User: The target is a bacterial dinitrogenase iron-molybdenum cofactor biosynthesis domain-containing protein.

Target sequence: MKVGVVLEDEKGLNGDVCAHFGQCKYFLIADIDNDKKKIININIVPNLAQHGGGGCVAVDEILKHNVTHVIAGGMGMGAQQKFLSAAVKVFGCSGKVQTALDNLMKDSLGGIDPCLDHGKGDECH

Starting nanobody, numbered sequentially: QVQLVESGGGLVQVGGSLRLSCVVSGSVSSLSYVGWYRQAPGKRREMVADIFSEDNIDYAGSVKGRFTISRDNAKKTSYLQMNNVKPEDTGVYYCRLLYSGEYWGQGTQVTVSS

Structure prediction before any mutation:
Amino acid sequence: MKVGVVLEDEKGLNGDVCAHFGQCKYFLIADIDNDKKKIININIVPNLAQHGGGGCVAVDEILKHNVTHVIAGGMGMGAQQKFLSAAVKVFGCSGKVQTALDNLMKDSLGGIDPCLDHGKGDECH
Amino acid sequence: QVQLVESGGGLVQVGGSLRLSCVVSGSVSSLSYVGWYRQAPGKRREMVADIFSEDNIDYAGSVKGRFTISRDNAKKTSYLQMNNVKPEDTGVYYCRLLYSGEYWGQGTQVTVSS
């Protein structure tokens, strides 16, 4: 599976999960062998939508990386619907990226909170 | 720039012990995902041990109970404690880090003599 994690900075696995999907500066893209529960590889890419495209444009940007799963601190309902339409699973988590990926591999992450993301450039349509 | 340097390799007798060290330098705050791999002559490089979290430590079946991986994030160093070594443990041992990408060290030779 291919997991996108929204980041505040370029610190990779040492960084923090970004609280607002559409406003985050970077994506961490992790290739995971879910049968072995192992991260195979990672890379960091800039979120080219951060300059006012909102959550809808950020969805388009991360989908270019063929992600099957996305982790963010919060995400607007329009962005969540766009991921659902693309058959991408969305999870909510705060704290360290390393911890978020560990919890994803343990099936310990829950759904994402839409209330944290609405009202600040993350509207879709 | 992230660099990995292994040390502590050398000659060890069958049944003996050896501790390998991997020192990580550069802009790395912790060793989020560090592992040890080995390659014997004419063979593919194989995983020996890795550590992602305190609950996600893995060993190759051939080394379980004999080898222990650890890390000291304050020193940015990973250790591989090799106990009760066997001739088949001979090879070049490499440190691997996932951080912002994939990083490898130059390797350190371990030779097990009878």

Model: All structures and binding outcomes here are computed, and none has been tested by experiment.

User: Binder S30 hydrogen-bonds to target N14, and binder F52 rests against target I39, Q98 and D102. In the model, does S30K/F52N tighten or loosen the complex?

Model: It loosens the predicted complex, so the starting design remains the baseline. No reliable binding position emerges. Losing either a short hydrogen-bonding side chain or an aromatic ring could be responsible.

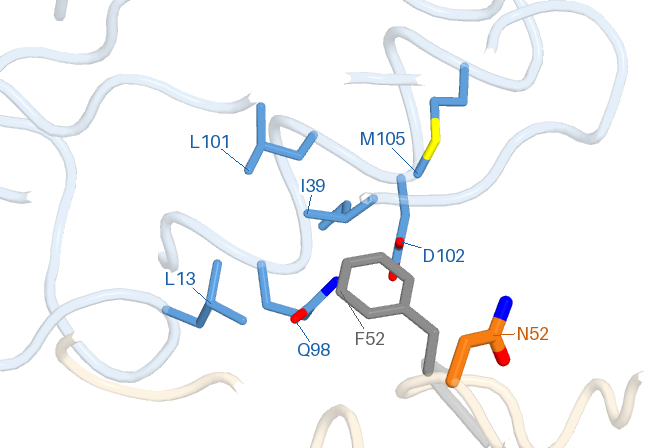
F52N near target I39, Q98 and D102, with the old side chain gray, the new one orange and target residues blue. Here and below, any dashes link polar atoms that lie close in one sampled model; a bond that most other predictions lack is treated as absent in the text.

User: Binder S100 only grazes target E10, I42, N43 and I44. I'm deciding whether to order S100R. Is it predicted to bind better or worse?

Model: Better, by prediction, and it becomes the baseline. Arginine lies along target E10, K11 and I44, forming a salt bridge and a backbone hydrogen bond with E10. Its length probably lets it use a surface that serine hardly reaches. Elsewhere, binder N56 gains a bond to target K37's backbone, and binder L98 shifts from target I39 to I42.

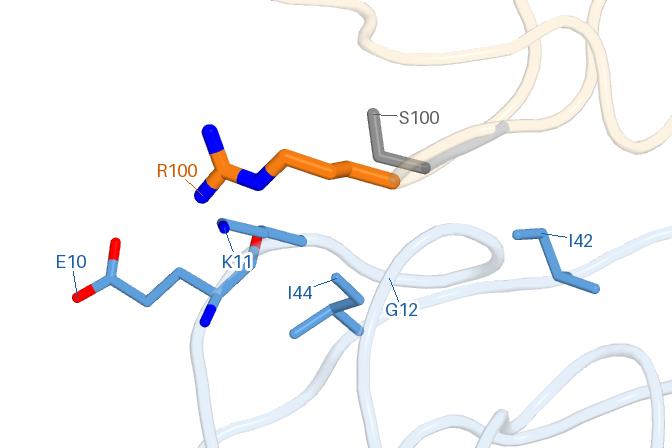
S100R beside target E10, K11 and I44.

User: Binder S32 touches target L13 and hydrogen-bonds to N14 and Q98. Binder Y99 contacts target K11 and N14 and pairs backbones with L13. Estimate whether S32G/Y99K improves, impairs or maintains predicted binding.

Model: It likely impairs binding severely, with no dependable complex predicted. Glycine removes a side chain and adds flexibility, while lysine brings positive charge near target K11. Either could hurt.

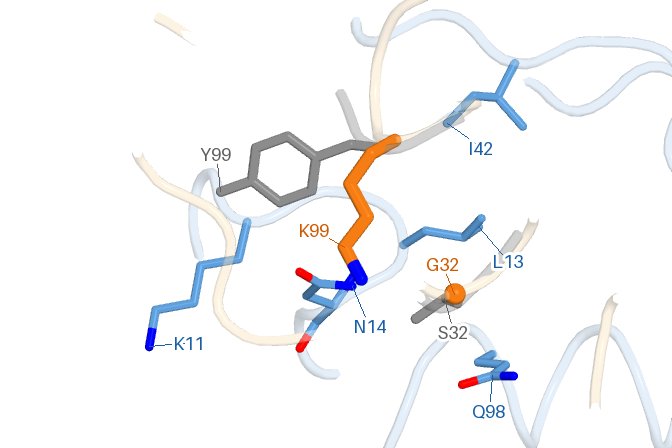
S32G/Y99K overlaid on the baseline pose, near target K11, L13, N14 and Q98.

User: Does S30T/Y99V tighten or loosen the modelled complex? It replaces binder S30, bonded to target N14, and Y99, which lies against target K11, L13 and N14.

Model: The modelled complex tightens, and both replacements enter the baseline. Threonine keeps the bonds to N14. Valine gives up K11 but retains the N14 contact and backbone pairing with L13, so that pairing needs no ring. These beta-branched residues may steady their loops, though neither can be credited alone.

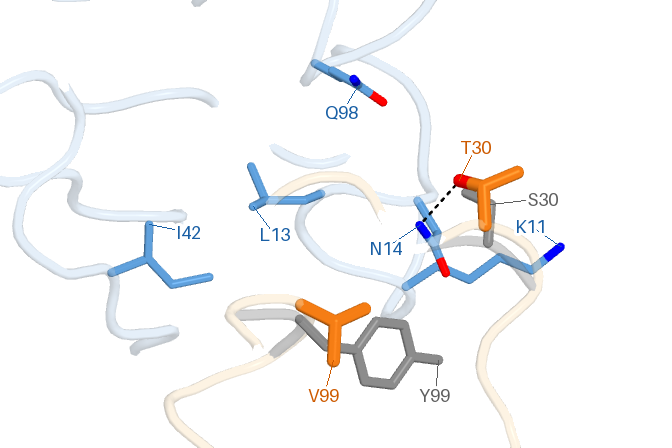
S30T/Y99V beside target K11, L13 and N14.

User: Is S32T/F52L/D55N/R96N predicted to bind better or worse? Binder S32 meets target L13, N14 and Q98, and F52 now nestles among target L13, I39, Q98, L101, D102 and M105. Binder D55 forms a salt bridge with target K106, and R96 bonds to target I40's backbone.

Model: Predicted binding is far worse, and the model cannot place the binder with confidence. The ring, the salt bridge and arginine's reach disappear together, so the cause is unresolved.

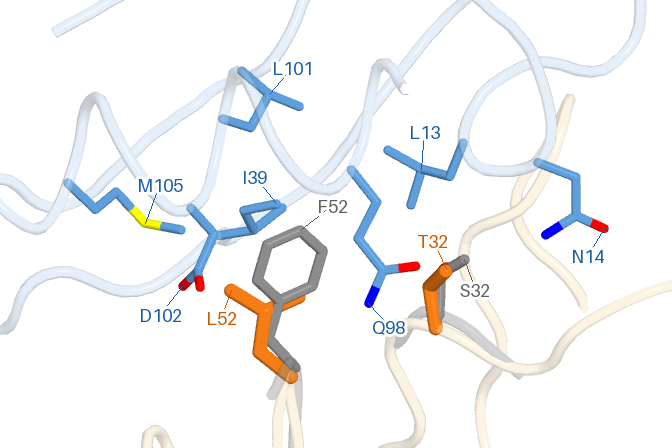
F52L and S32T overlaid on the baseline pose, near target L13, I39, Q98 and M105.

User: Estimate the effect of S29A/Y33W/F52L/S53F. Binder S29 bonds to target N14 and S53 to target D102. Binder Y33 brushes target L13 and I39, beside F52's largely hydrophobic patch.

Model: It likely impairs binding greatly, and no convincing arrangement is predicted. Both serine hydroxyls vanish, and bulky new rings may crowd the surface that the binder's F52 covered.

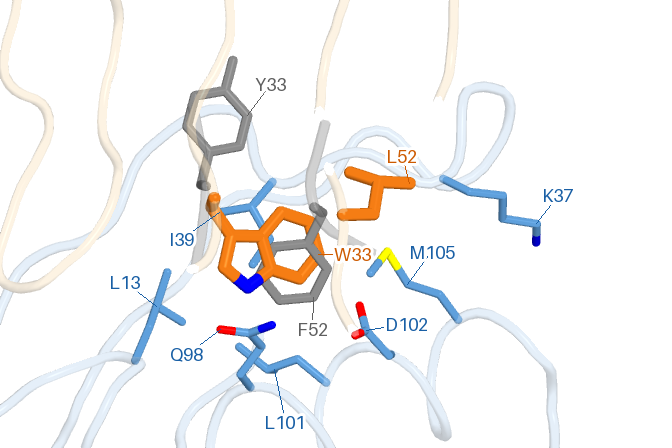
F52L and Y33W near target L13, I39, Q98 and D102.

User: Binder T30 bonds to target N14, while R100 now lies along target E10, K11 and I44 without a steady salt bridge. Does T30S/R100K tighten or loosen the modelled complex?

Model: It loosens the modelled complex. Serine preserves the N14 bonds, and lysine touches E10 and K11 but loses I44. That lost contact or threonine's missing methyl group may matter. Keeping the positive charge is not enough to maintain the prediction.

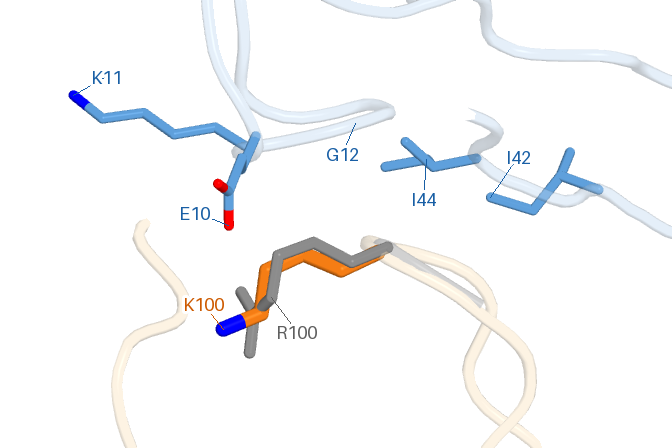
R100K beside target E10, K11 and I44.

User: Is L31I/S32P/D55S/R100N expected to bind better or worse? Binder L31 has no steady target contact, and S32 meets target L13, N14 and Q98. Binder D55 pairs with target K106, and R100 contacts target E10, K11 and I44.

Model: Better; predicted binding improves, and the whole mutant becomes the baseline. Binder I31 still makes no steady contact. Proline sits against L13 and Q98 and bonds to Q98 through backbone, losing the N14 bond. Serine hydrogen-bonds to K106, and asparagine touches only K11. The contacts alone don't explain the gain. Proline may hold CDR1 in a suitable shape, but its effect isn't isolated.

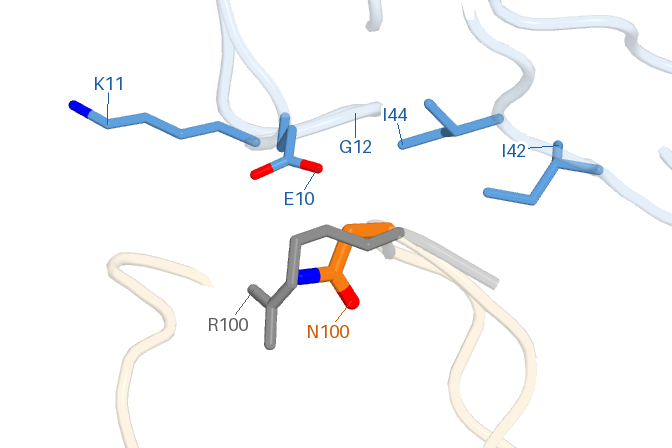
R100N beside target E10, K11 and I44.

User: Estimate what V28I/P32S/V99Y/N100S does. Binder V28 skims target N14, and P32 sits against target L13 and Q98. Binder V99 meets target L13 and N14, and N100 touches target K11.

Model: It is predicted to impair binding substantially. Binder I28 still only skims N14, S32 regains its N14 bond, Y99 regains K11, and S100 makes only glancing contacts. The restored contacts evidently don't compensate. Three positions revert to their starting residues, suggesting that at least one earlier replacement matters, although V28I could also contribute.

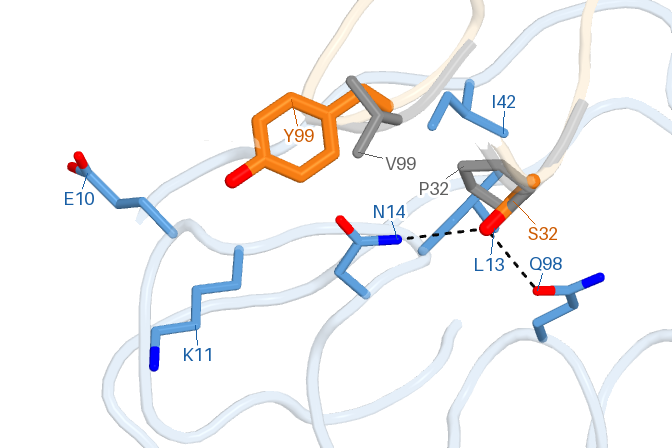
V99Y and P32S near target K11, L13, N14 and Q98.

User: Binder F52 covers the patch around target L13, I39, L101 and M105, and binder L98 rests against target N41 and I42. Does F52Q/L98F tighten or loosen the modelled complex?

Model: The modelled complex loosens. Glutamine leaves the patch to touch target K38 and bond to I39's backbone, while the new phenylalanine spreads across target I39 through I42. Binder Y33 gains contacts, but binder P32, S53 and R96 lose their bonds to target Q98, D102 and I40, respectively. A polar side chain probably covers that patch poorly, though the larger residue at 98 may also shift the binder.

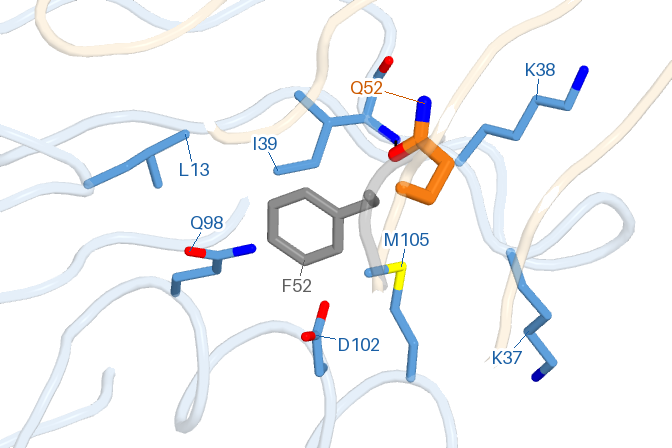
F52Q near target L13, K38, I39 and M105.

User: Binder S53 hydrogen-bonds to target D102. If I order S53R, should I expect better or worse binding?

Model: Far worse, according to the prediction. Arginine does form a salt bridge with D102, but binder S29 and P32 lose backbone bonds to target N14 and Q98, and binder F52 leaves target L13. New CDR2 contacts appear at target K36 and K38. The long side chain seems to displace the binder, costing more than the charge pair provides.

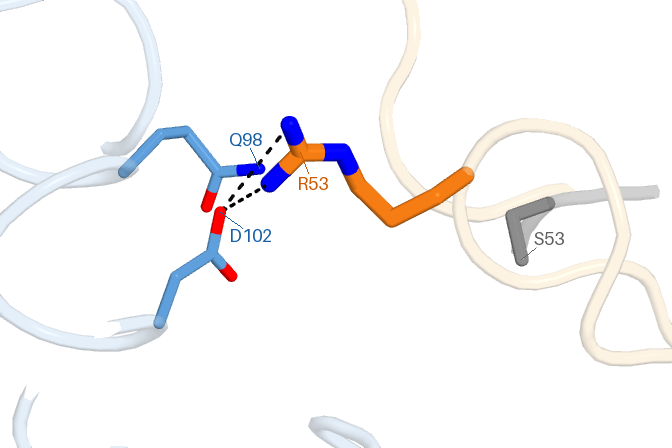
S53R near target Q98 and D102, with the old binder overlaid on the new pose.

User: Binder R96 hydrogen-bonds to target N41 and the backbone of I40. Estimate whether R96S improves, impairs or maintains predicted binding.

Model: It likely impairs binding sharply, leaving no trustworthy predicted pose. As a lone replacement, it singles out R96 as important. Serine is presumably too short to reach that target strand.

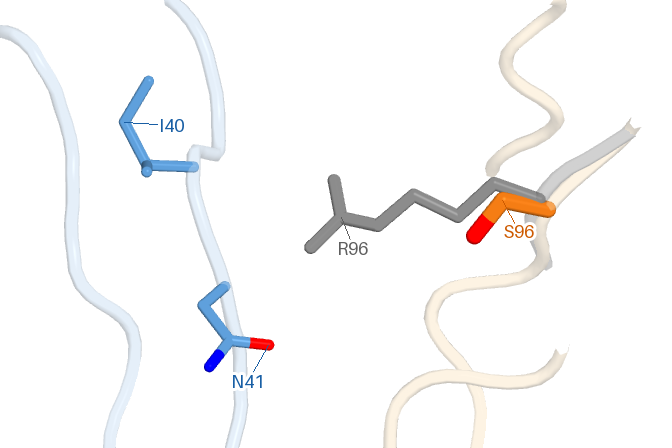
R96S overlaid on the baseline pose, near target I40 and N41.

User: Binder N56 bonds to the backbone of target K37. In the model, does N56K tighten or loosen the complex?

Model: It loosens the predicted complex. Lysine keeps the K37 bond, but binder P32 and F52 lose their backbone bonds to target Q98, and F52 loses target L101. A long, charged side chain beside target K37 and K38 may nudge the binder off the helix.

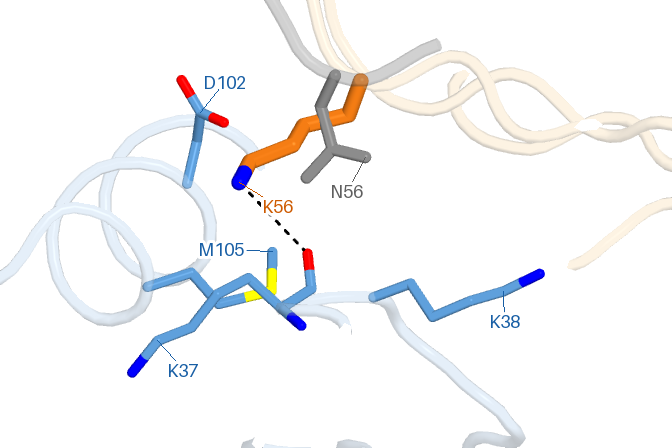
N56K near target K37, K38 and D102.

User: And N56D, replacing the same K37-bonded asparagine: is it predicted to be better or worse than the baseline?

Model: Worse; predicted binding drops. Aspartate loses the K37 bond and sits near target D102, which likely repels it. Binder P32 loses its bond to target Q98, and binder F52 slips from target L13 and L101. With both acidic and basic target residues nearby, a neutral amide appears to suit position 56 better than either charge.

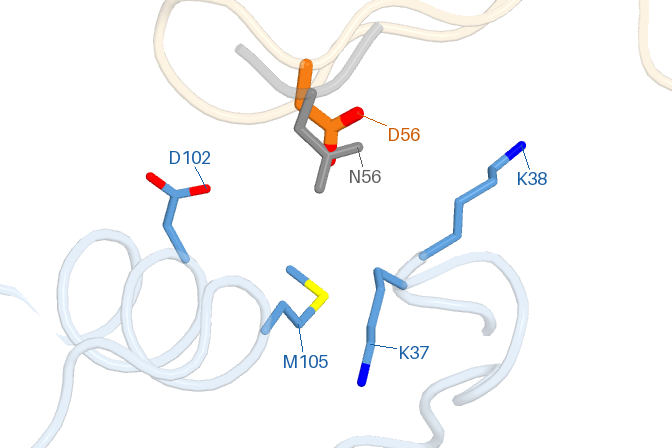
N56D near target K37, K38 and D102.

User: Estimate the effect of T30I/F52V/R96S/G101D. Binder T30 bonds to target N14, F52 covers the hydrophobic patch, R96 bonds to target I40 and N41, and G101 just brushes target I42.

Model: It is expected to impair binding heavily, and the model finds no credible docking. R96S does that by itself, so little can be concluded about the others, although losing the hydroxyl at 30 and the ring at 52 may add to the damage.

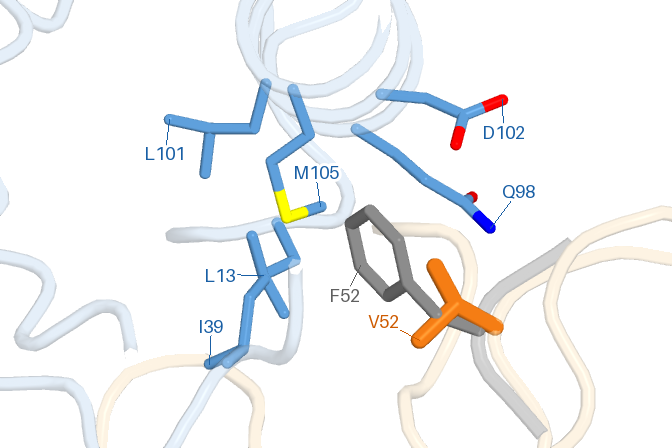
F52V overlaid on the baseline pose, near target L13, I39, L101 and M105.

User: Binder P32 meets target L13 and Q98, D50 forms a salt bridge with target K38, F52 covers the hydrophobic patch, and L98 touches target N41 and I42. Does P32M/D50N/F52H/L98H tighten or loosen the modelled complex?

Model: It loosens the modelled complex greatly, leaving the binder's placement uncertain. The mutant gives up proline's rigidity and a charge pair while making two hydrophobic positions more polar. Any of these could contribute.

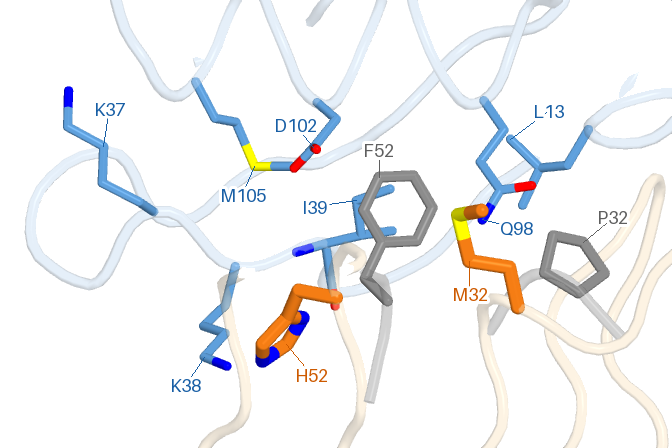
F52H and P32M overlaid on the baseline pose, near target L13, I39, Q98 and M105.

User: Which design comes out best overall?

Model: The baseline carrying S30T/L31I/S32P/D55S/Y99V/S100N, which has a confidently modelled interface and is predicted to bind far better than the start.

Its sequence: QVQLVESGGGLVQVGGSLRLSCVVSGSVSTIPYVGWYRQAPGKRREMVADIFSESNIDYAGSVKGRFTISRDNAKKTSYLQMNNVKPEDTGVYYCRLLVNGEYWGQGTQVTVSS

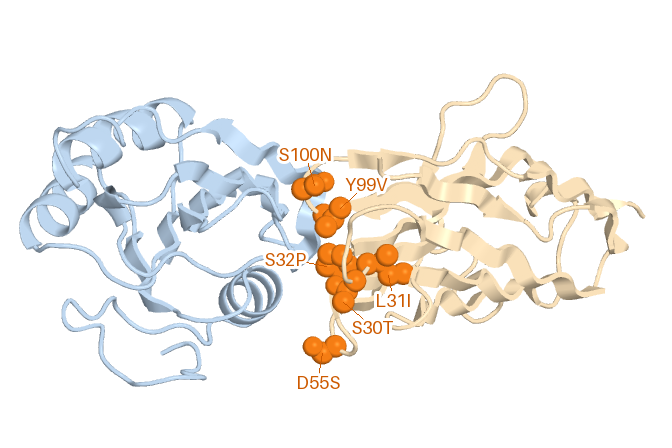
The final complex, with the target pale blue, the binder pale orange and side chains that differ from the start as orange spheres.

User: What does this target want from a binder?

Model: The predictions favor phenylalanine at binder position 52, covering target L13, I39, L101 and M105. Every mutant replacing it fares worse, though always alongside other replacements. Single replacements give firmer support for arginine at 96, reaching target I40 and N41, small serine at 53 facing target D102, and neutral asparagine at 56 bonding to target K37's backbone.

Around target L13, N14 and Q98, the favored binder has hydroxyl side chains at 29 and 30, proline at 32 and valine at 99, though their individual contributions remain unproven. Binder D50 pairs with target K38, S55 bonds to target K106, and L98 covers target I42. At binder position 100, arginine is predicted to beat serine, yet asparagine touching target K11 serves in the best design.

The predictions argue against shortening binder R96, adding bulk at 53, placing either charge at 56, or trading the ring at 52 for a smaller or polar side chain.